# Substitutions in a nanobody against a DUF4911 protein

The starting design was a 125-residue nanobody that sat with its CDR3 loop along a strand of the target, a DUF4911 domain-containing protein from Desulfogranum. All structures and effects on binding were computed by prediction, and none was measured.

Target: MKKEVFNATTYTIYLRVRKEKIGWLKFIIEGYDGLATLSTLSVSEGLIKIWTTHSSLAQLFALLNAVAGEVTPFPTPTHVAPLG

Starting design: QVQLQESGGGLVQPGGSLRLSCAASGLTFSNATVGWFRQAPGKEREFVAMIILGLDLTDYADSVKGRFTISRDNGKNTVYLQMDSLKPEDTAVYYCAAIDGIVLGRLPARGFESWGQGTQVTVSS

Here is the predicted structure of the unmutated complex.
């Protein structure tokens, strides 16, 4: 038995996280079998992308919401997080 | 390749309304994010609104919440920005931008892959 349930639709998810938490988040995501793949786009800016399937999307968002305080861009007074 | 064309800008009195359109070609709508940004003279470009097309999820800058509405046309590759209750401080060049993916939170401008040419919105008495 090795065939996962796979929806034909896949999603690329872009977000900024604290750069020191990228490895931690990757480790957490890899702990969930078949959940998603994380790639780092820029370590210095904390920019990552996460590839996942339609069937895994709800679980992935639940995980990201659960760890948001650890990994998402902070609601800080700095302006480094906004676009542009 | 993705191409974006804005339209619908113009001159309007305070309290008036405009609807901007962003016609997109080459974009995979099930998996894309489209955003509106604006830049006033002498100011940095700022986020206005975005829509995650595959999920129909939206986000707005605080300065436009309740006044602007982003939407999409199911039958066309077009994203709209309905701007109501316009104020002089809304005067800017408005740009649409796109990335093939879902954006959670906000990305720096360099994270968006495609940009339109811009459309001028002027709110003046």
């Amino acid at each position: 038995m090795k065939k996962e349930v796979f929806n034909a639709t896949t999603y690329t998810i872009y977000l900024r996280v604290r750069k020191e938490k990228i490895g931690w988040l990757k480790f957490i995501i890899e702990g969930y079998d078949g959940l998603a793949t994380l790639s780092t786009l820029s370590v210095s800016e904390g920019l990552i992308k996460i590839w996942t399937t339609h069937s895994s999307l709800a679980q992935l968002f639940a995980l990201l919401n659960a760890v948001a305080g650890e990994v998402t861009p902070f609601p800080t007074p700095t302006h480094v997080a906004p676009l542009g | 390749q993705v191409q974006l064309q804005e339209s619908g800008g113009g001159l309007v009195q305070p309290g008036g309304s405009l609807r901007l359109s962003c016609a997109a070609s080459g974009l995979t709508f099930s998996n894309a994010t489209v955003g509106w940004f604006r830049q006033a003279p002498g100011k940095e470009r700022e986020f206005v609104a975005m829509i995650i097309l595959g999920l129909d999820l939206t986000d707005y800058a605080d300065s436009v919440k309740g006044r602007f509405t982003i939407s999409r046309d199911n039958g066309k590759n077009t994203v709209y920005l309905q701007m109501d209750s316009l104020k002089p401080e809304d005067t800017a060049v408005y740009y649409c931008a796109a990335i093939d993916g879902i954006v959670l939170g906000r990305l720096p401008a360099r994270g968006f892959e495609s940009w339109g040419q811009g459309t001028q919105v002027t709110v003046s008495s």

Numbering runs sequentially along each chain, without an antibody scheme. Binder I102 and L104 paired their backbones with the target strand, I102 at T12 and Y14 and L104 at Y14. Their side chains, with those of I99 and V103, lay against target Y11, I13, Y14 and F61. Further along CDR3, L107 met target L47, and R110 formed a salt bridge with target E45. N31 in CDR1 reached target T10 and Y11, and L55 in CDR2 rested on target F61.

Each mutant was built on the working design, the best one up to that point, and compared with it.

## CDR3 along the target strand

The first mutant was R106→D, replacing a CDR3 arginine that grazed target R16. Checked in silico, it looked like an upgrade and became the working design. The aspartate formed a salt bridge with R16 and a backbone hydrogen bond to it. Trading like charges for opposite ones probably explained the gain.

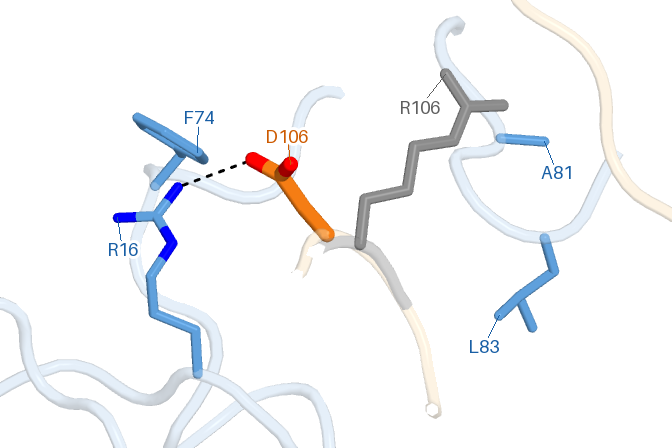
R106→D near target R16, F74, A81 and L83, with the old side chain in gray, the new one in orange and target residues in blue. These views use one predicted model apiece and draw its polar contacts as dashes; the text counts only contacts that most of the models share.

I102→F enlarged a side chain that lay against target Y11 and I13, within the paired stretch of backbone. The variant was predicted to engage the target less strongly than the working design did, and was dropped. It could not be placed reliably, so its contacts were unknown. A rigid ring may have fitted poorly in the isoleucine's space.

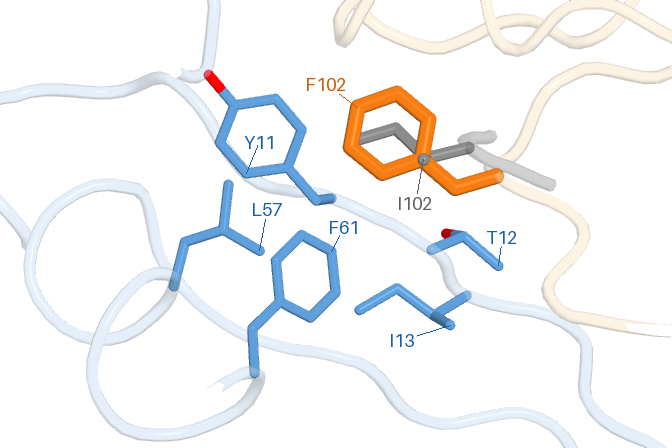
I102→F with target Y11, T12, I13, L57 and F61.

I102→S put a small polar residue at the same site beside target Y11 and I13. Under this substitution the interface was predicted to become much weaker, and isoleucine stayed. Again the model settled on no trustworthy arrangement. The two mutants together suggested that the site needed both nonpolar bulk and a suitable shape.

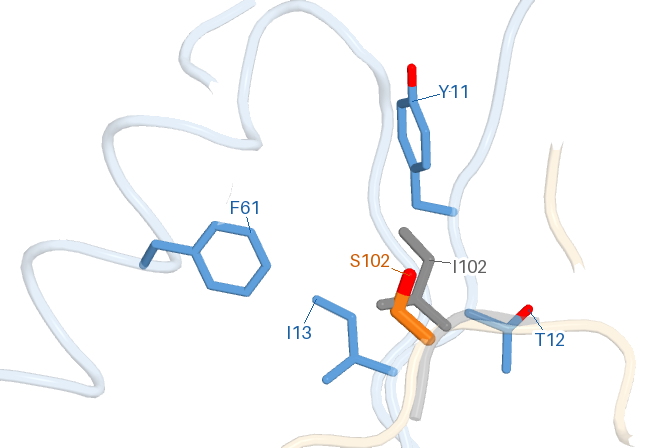
I102→S with target Y11, T12, I13 and F61.

V103→P changed the next residue, which in the working design only brushed target Y14. In silico it looked like a downgrade, and valine was retained. Proline brushed Y14 too, but the binder shifted on the target. Its ring restricts the backbone and may have distorted the segment between the two strand-pairing residues.

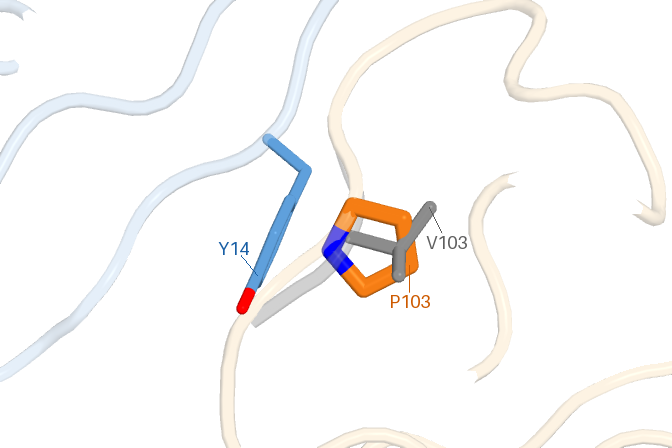
V103→P beside target Y14.

## CDR3 around target Y14, L41 and L47

G111→Y added an aromatic side chain where glycine had made no consistent contact. The variant was predicted to bind more strongly than the working design and was carried forward. The tyrosine settled against target L41 and L47. Binder V103 also gained packing on target Y14, and P108 on target L47, while L104 lost its contact with target F61. Covering the two leucines with a broad ring was the likely benefit.

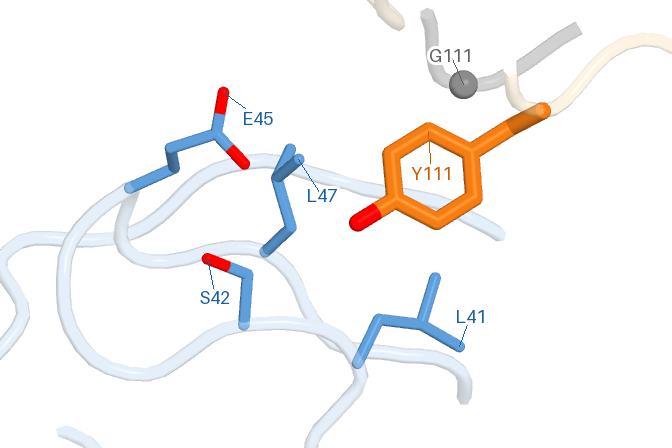
G111→Y with target L41, S42, E45 and L47.

I99→V trimmed one carbon from a side chain resting on target Y14. The modelled interface became neither stronger nor weaker, so I99 remained. Valine still reached Y14, which suggested that the extra carbon contributed little.

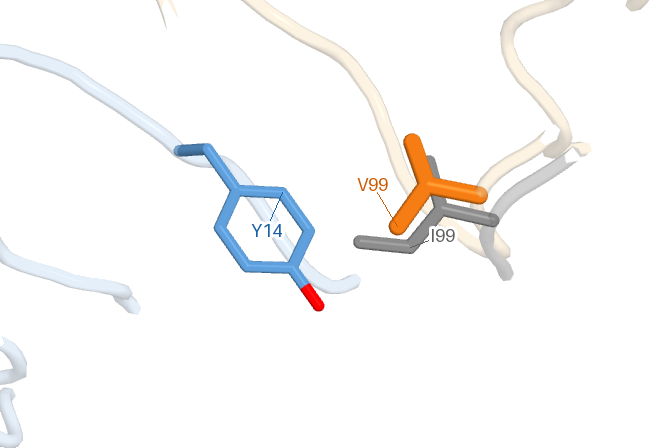
I99→V beside target Y14.

P108→W replaced the proline lying against target L47. The computation marked it as a large downgrade, and it was discarded. Tryptophan lay on target R16 and E45 instead, and the binder moved. Binder D106 picked up target F74 and Y111 picked up target Y14, but L107 lost target Y14 and Y111 lost target L41. The new contacts apparently could not make up for disturbing a loop that proline had helped to shape.

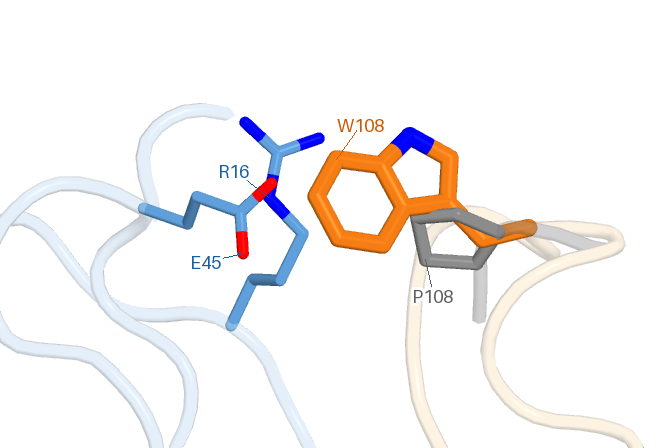
P108→W with target R16 and E45, the old binder superimposed on the new pose.

P108→Q tried a flexible polar side chain in place of the same contact with target L47. This variant was predicted to engage the target far less strongly than the working design, which kept its proline. Glutamine only skimmed target R16, and the binder moved again. Binder L55 gained target L57 and L104 regained target F61, but R110 came close to the like charge of target R16. As with tryptophan, L107 left target Y14 and Y111 left target L41, pointing to the loss of proline as the shared cause.

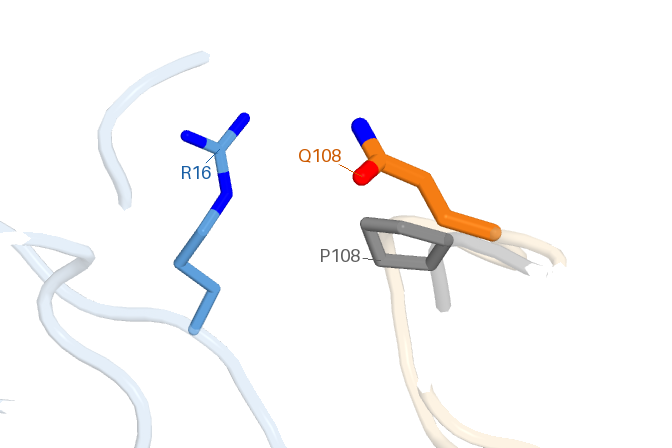
P108→Q with target R16, the old binder overlaid on the new pose.

## CDR1, CDR2 and the rim of the interface

G54→L gave a side chain to a CDR2 position that had no stable contact with the target. Under this substitution the interface was predicted to strengthen, and the mutant became the working design. Leucine packed against target Y11, and its binder neighbour L55 regained contact with target F61. The extra nonpolar surface probably let CDR2 cover these aromatic residues more fully.

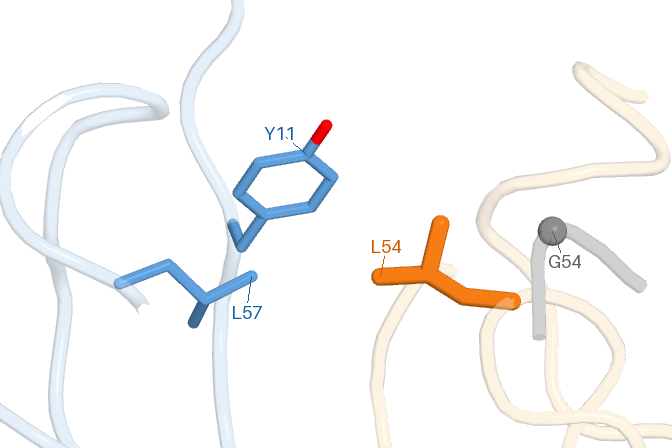
G54→L with target Y11 and L57.

F112→Y added a hydroxyl to a CDR3 ring that did not regularly touch the target. In silico it looked like a wash and was not adopted. Tyrosine also stayed clear of the target, so the hydroxyl had no evident partner there.

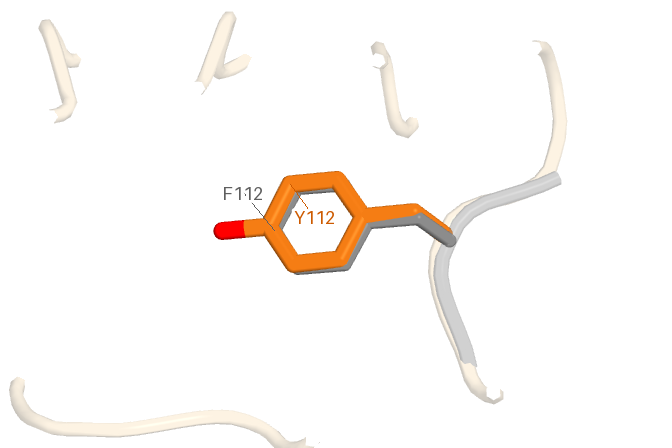
F112→Y, with no target residue near enough to be drawn.

N31→D introduced a negative charge in CDR1, where the asparagine by now only grazed target Y11. The variant was predicted to bind about as strongly as the working design, and N31 stayed. Aspartate lightly touched target T9 and Y11. Neither offered an opposite charge, which may be why so little changed.

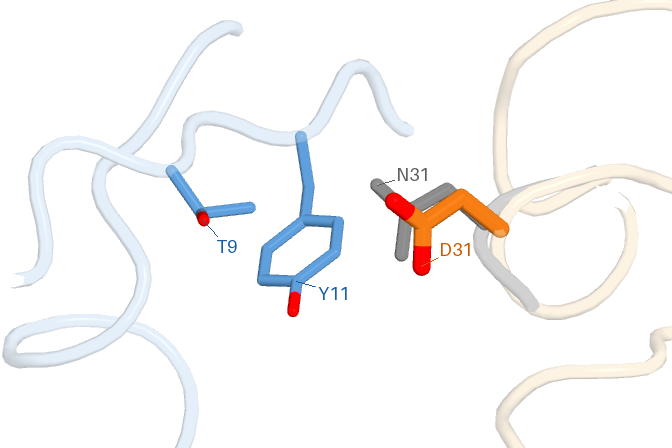
N31→D near target T9 and Y11.

L57→I altered the branching of a binder CDR2 residue in faint contact with target A81. The predicted strength of the interface was essentially unchanged, and leucine was kept. Isoleucine held no lasting contact, so the touch on A81 had probably counted for little.

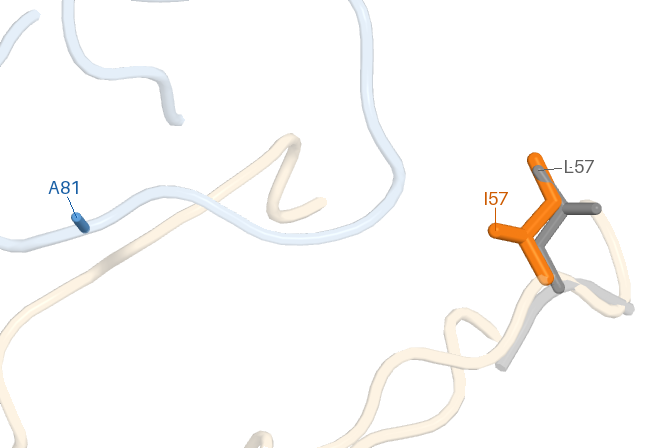
Binder L57→I near target A81.

## The CDR3 core and its flanking contacts

P108→Q was tried again, now alongside L54, with the proline still resting on target L47. Checked in silico, it looked like a major downgrade and was set aside. Glutamine found no steady partner and the binder shifted, once more pulling L107 off target Y14 and Y111 off target L41. The added CDR2 contact evidently did not relieve the loop's dependence on proline.

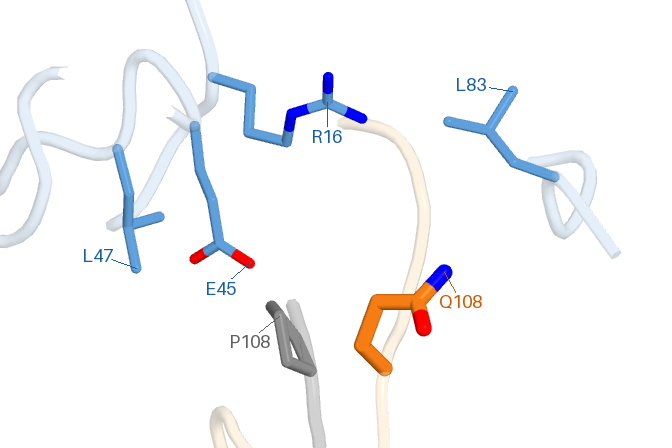
P108→Q with target R16, E45, L47 and L83.

L104→D placed a charge where leucine then packed against target I13, F61 and V80 and paired its backbone with target Y14. The variant was predicted to engage the target less strongly than the working design and was not kept. Aspartate preserved the backbone pairing and touched target L15, but lost the leucine's side-chain contacts. A carboxylate was probably a poor match for such nonpolar surroundings.

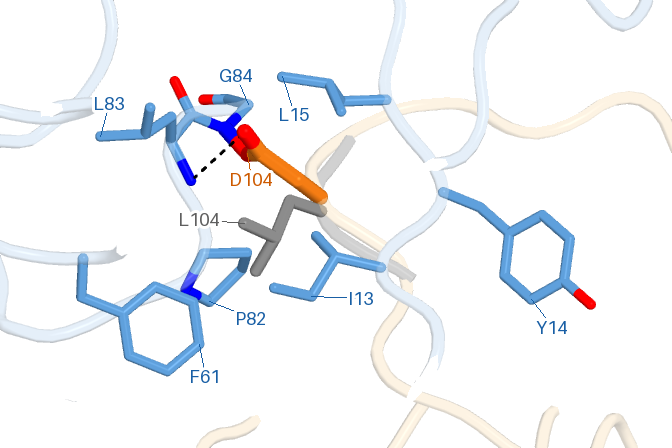
L104→D with target I13, Y14, L15, F61 and P82 to G84.

G101→N replaced a glycine that skimmed target T12 and Y14. The interface was predicted to be about as strong as before, so glycine remained. Asparagine packed on target Y11 and hydrogen-bonded to the backbone of target T12 through both its main chain and its side chain. The contacts did not explain why these additions brought no gain.

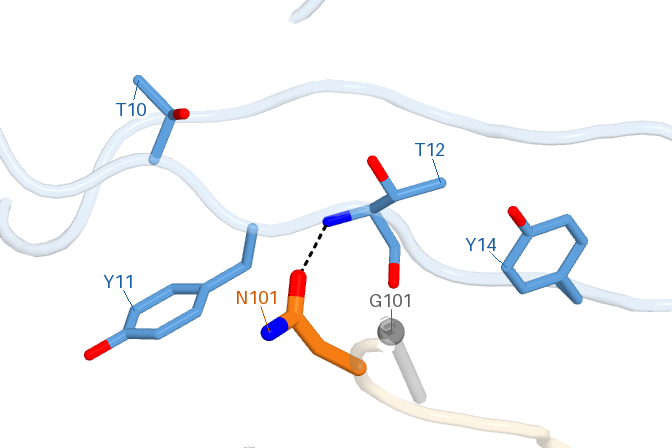
G101→N with target T10, Y11, T12 and Y14.

L104→S put a small, uncharged polar residue in place of the leucine lying on target I13, F61 and V80. The calculation showed a downgrade, and leucine stayed. Only the backbone pairing with target Y14 survived. Since serine and aspartate both fared worse, lost hydrophobic packing seemed a better explanation than charge alone.

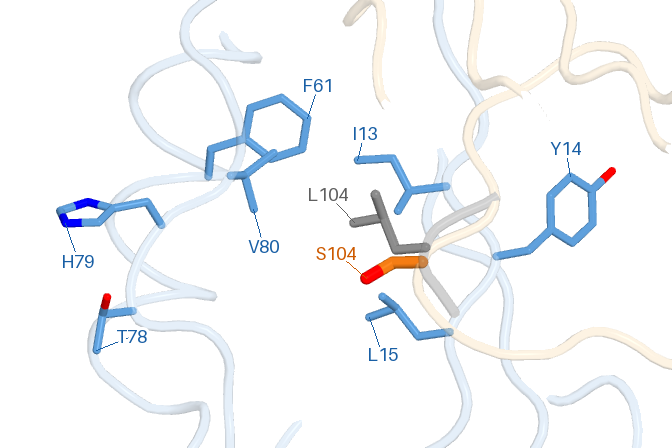
L104→S with target I13, Y14, L15, F61 and T78 to V80.

L104→I offered the same target residues, I13, F61 and V80, an isomer of leucine. The variant was predicted to bind about as well as the working design and did not displace it. Isoleucine kept the pairing with target Y14 and packed on target L15 and V80. The position appeared to need an aliphatic side chain of this size, with some freedom in its exact partners.

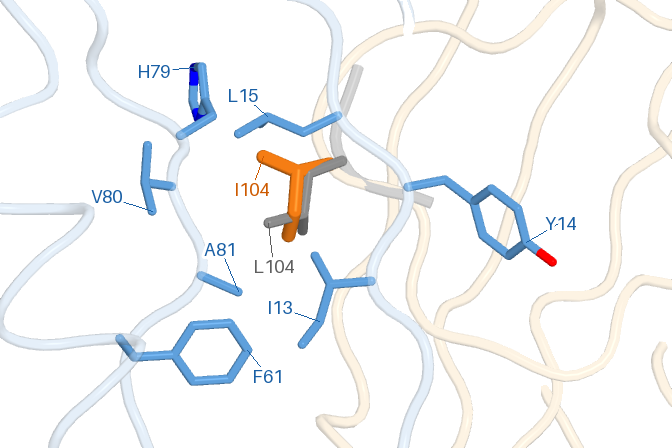
L104→I with target I13, Y14, L15, F61 and H79 to A81.

Y111→S removed the ring that covered target L41 and L47. Under this substitution the interface was predicted to become far weaker, and tyrosine was retained. Serine just reached L47, the binder shifted, and V103 lost its packing on target Y14. Like the original glycine, serine was probably too small to cover the leucines and steady the loop.

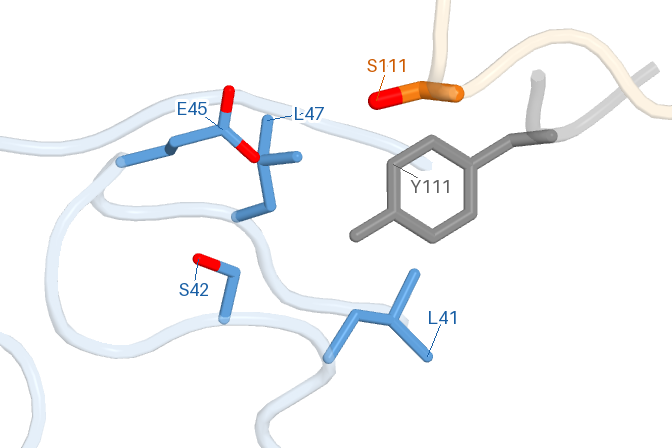
Y111→S with target L41, S42, E45 and L47.

## The final design

The best design overall carried G54→L/R106→D/G111→Y. It was predicted to bind far better than the starting design, although confidence in its modelled interface was only moderate.

Final design: QVQLQESGGGLVQPGGSLRLSCAASGLTFSNATVGWFRQAPGKEREFVAMIILLLDLTDYADSVKGRFTISRDNGKNTVYLQMDSLKPEDTAVYYCAAIDGIVLGDLPARYFESWGQGTQVTVSS

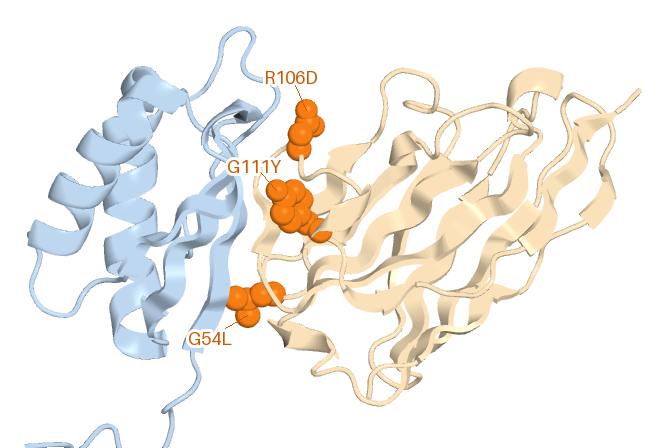
The whole final complex, with the target in pale blue, the binder in pale orange and the side chains that differ from the start as orange spheres.

## What the target wants from a binder

The predictions favored a CDR3 that paired its backbone with target T12 and Y14 and laid aliphatic side chains over the surface around target I13, F61 and V80. Isoleucine suited binder position 102, and leucine or isoleucine suited 104. Binder I99, V103 and L107 surrounded target Y14, with valine also tolerated at 99.

Around that core, they favored an aromatic ring at binder 111 over target L41 and L47, supported by proline at 108, and leucine at 54 against target Y11. Aspartate was preferred to arginine at 106, facing target R16. Binder R110 kept its salt bridge to target E45, though it was never substituted.

The changes to avoid, by these predictions, were small polar residues at binder 102, 104 or 111, a negative charge at 104, phenylalanine at 102, proline at 103, and tryptophan or glutamine at 108. The modest substitutions tried at binder 31, 57, 101 and 112 made little predicted difference.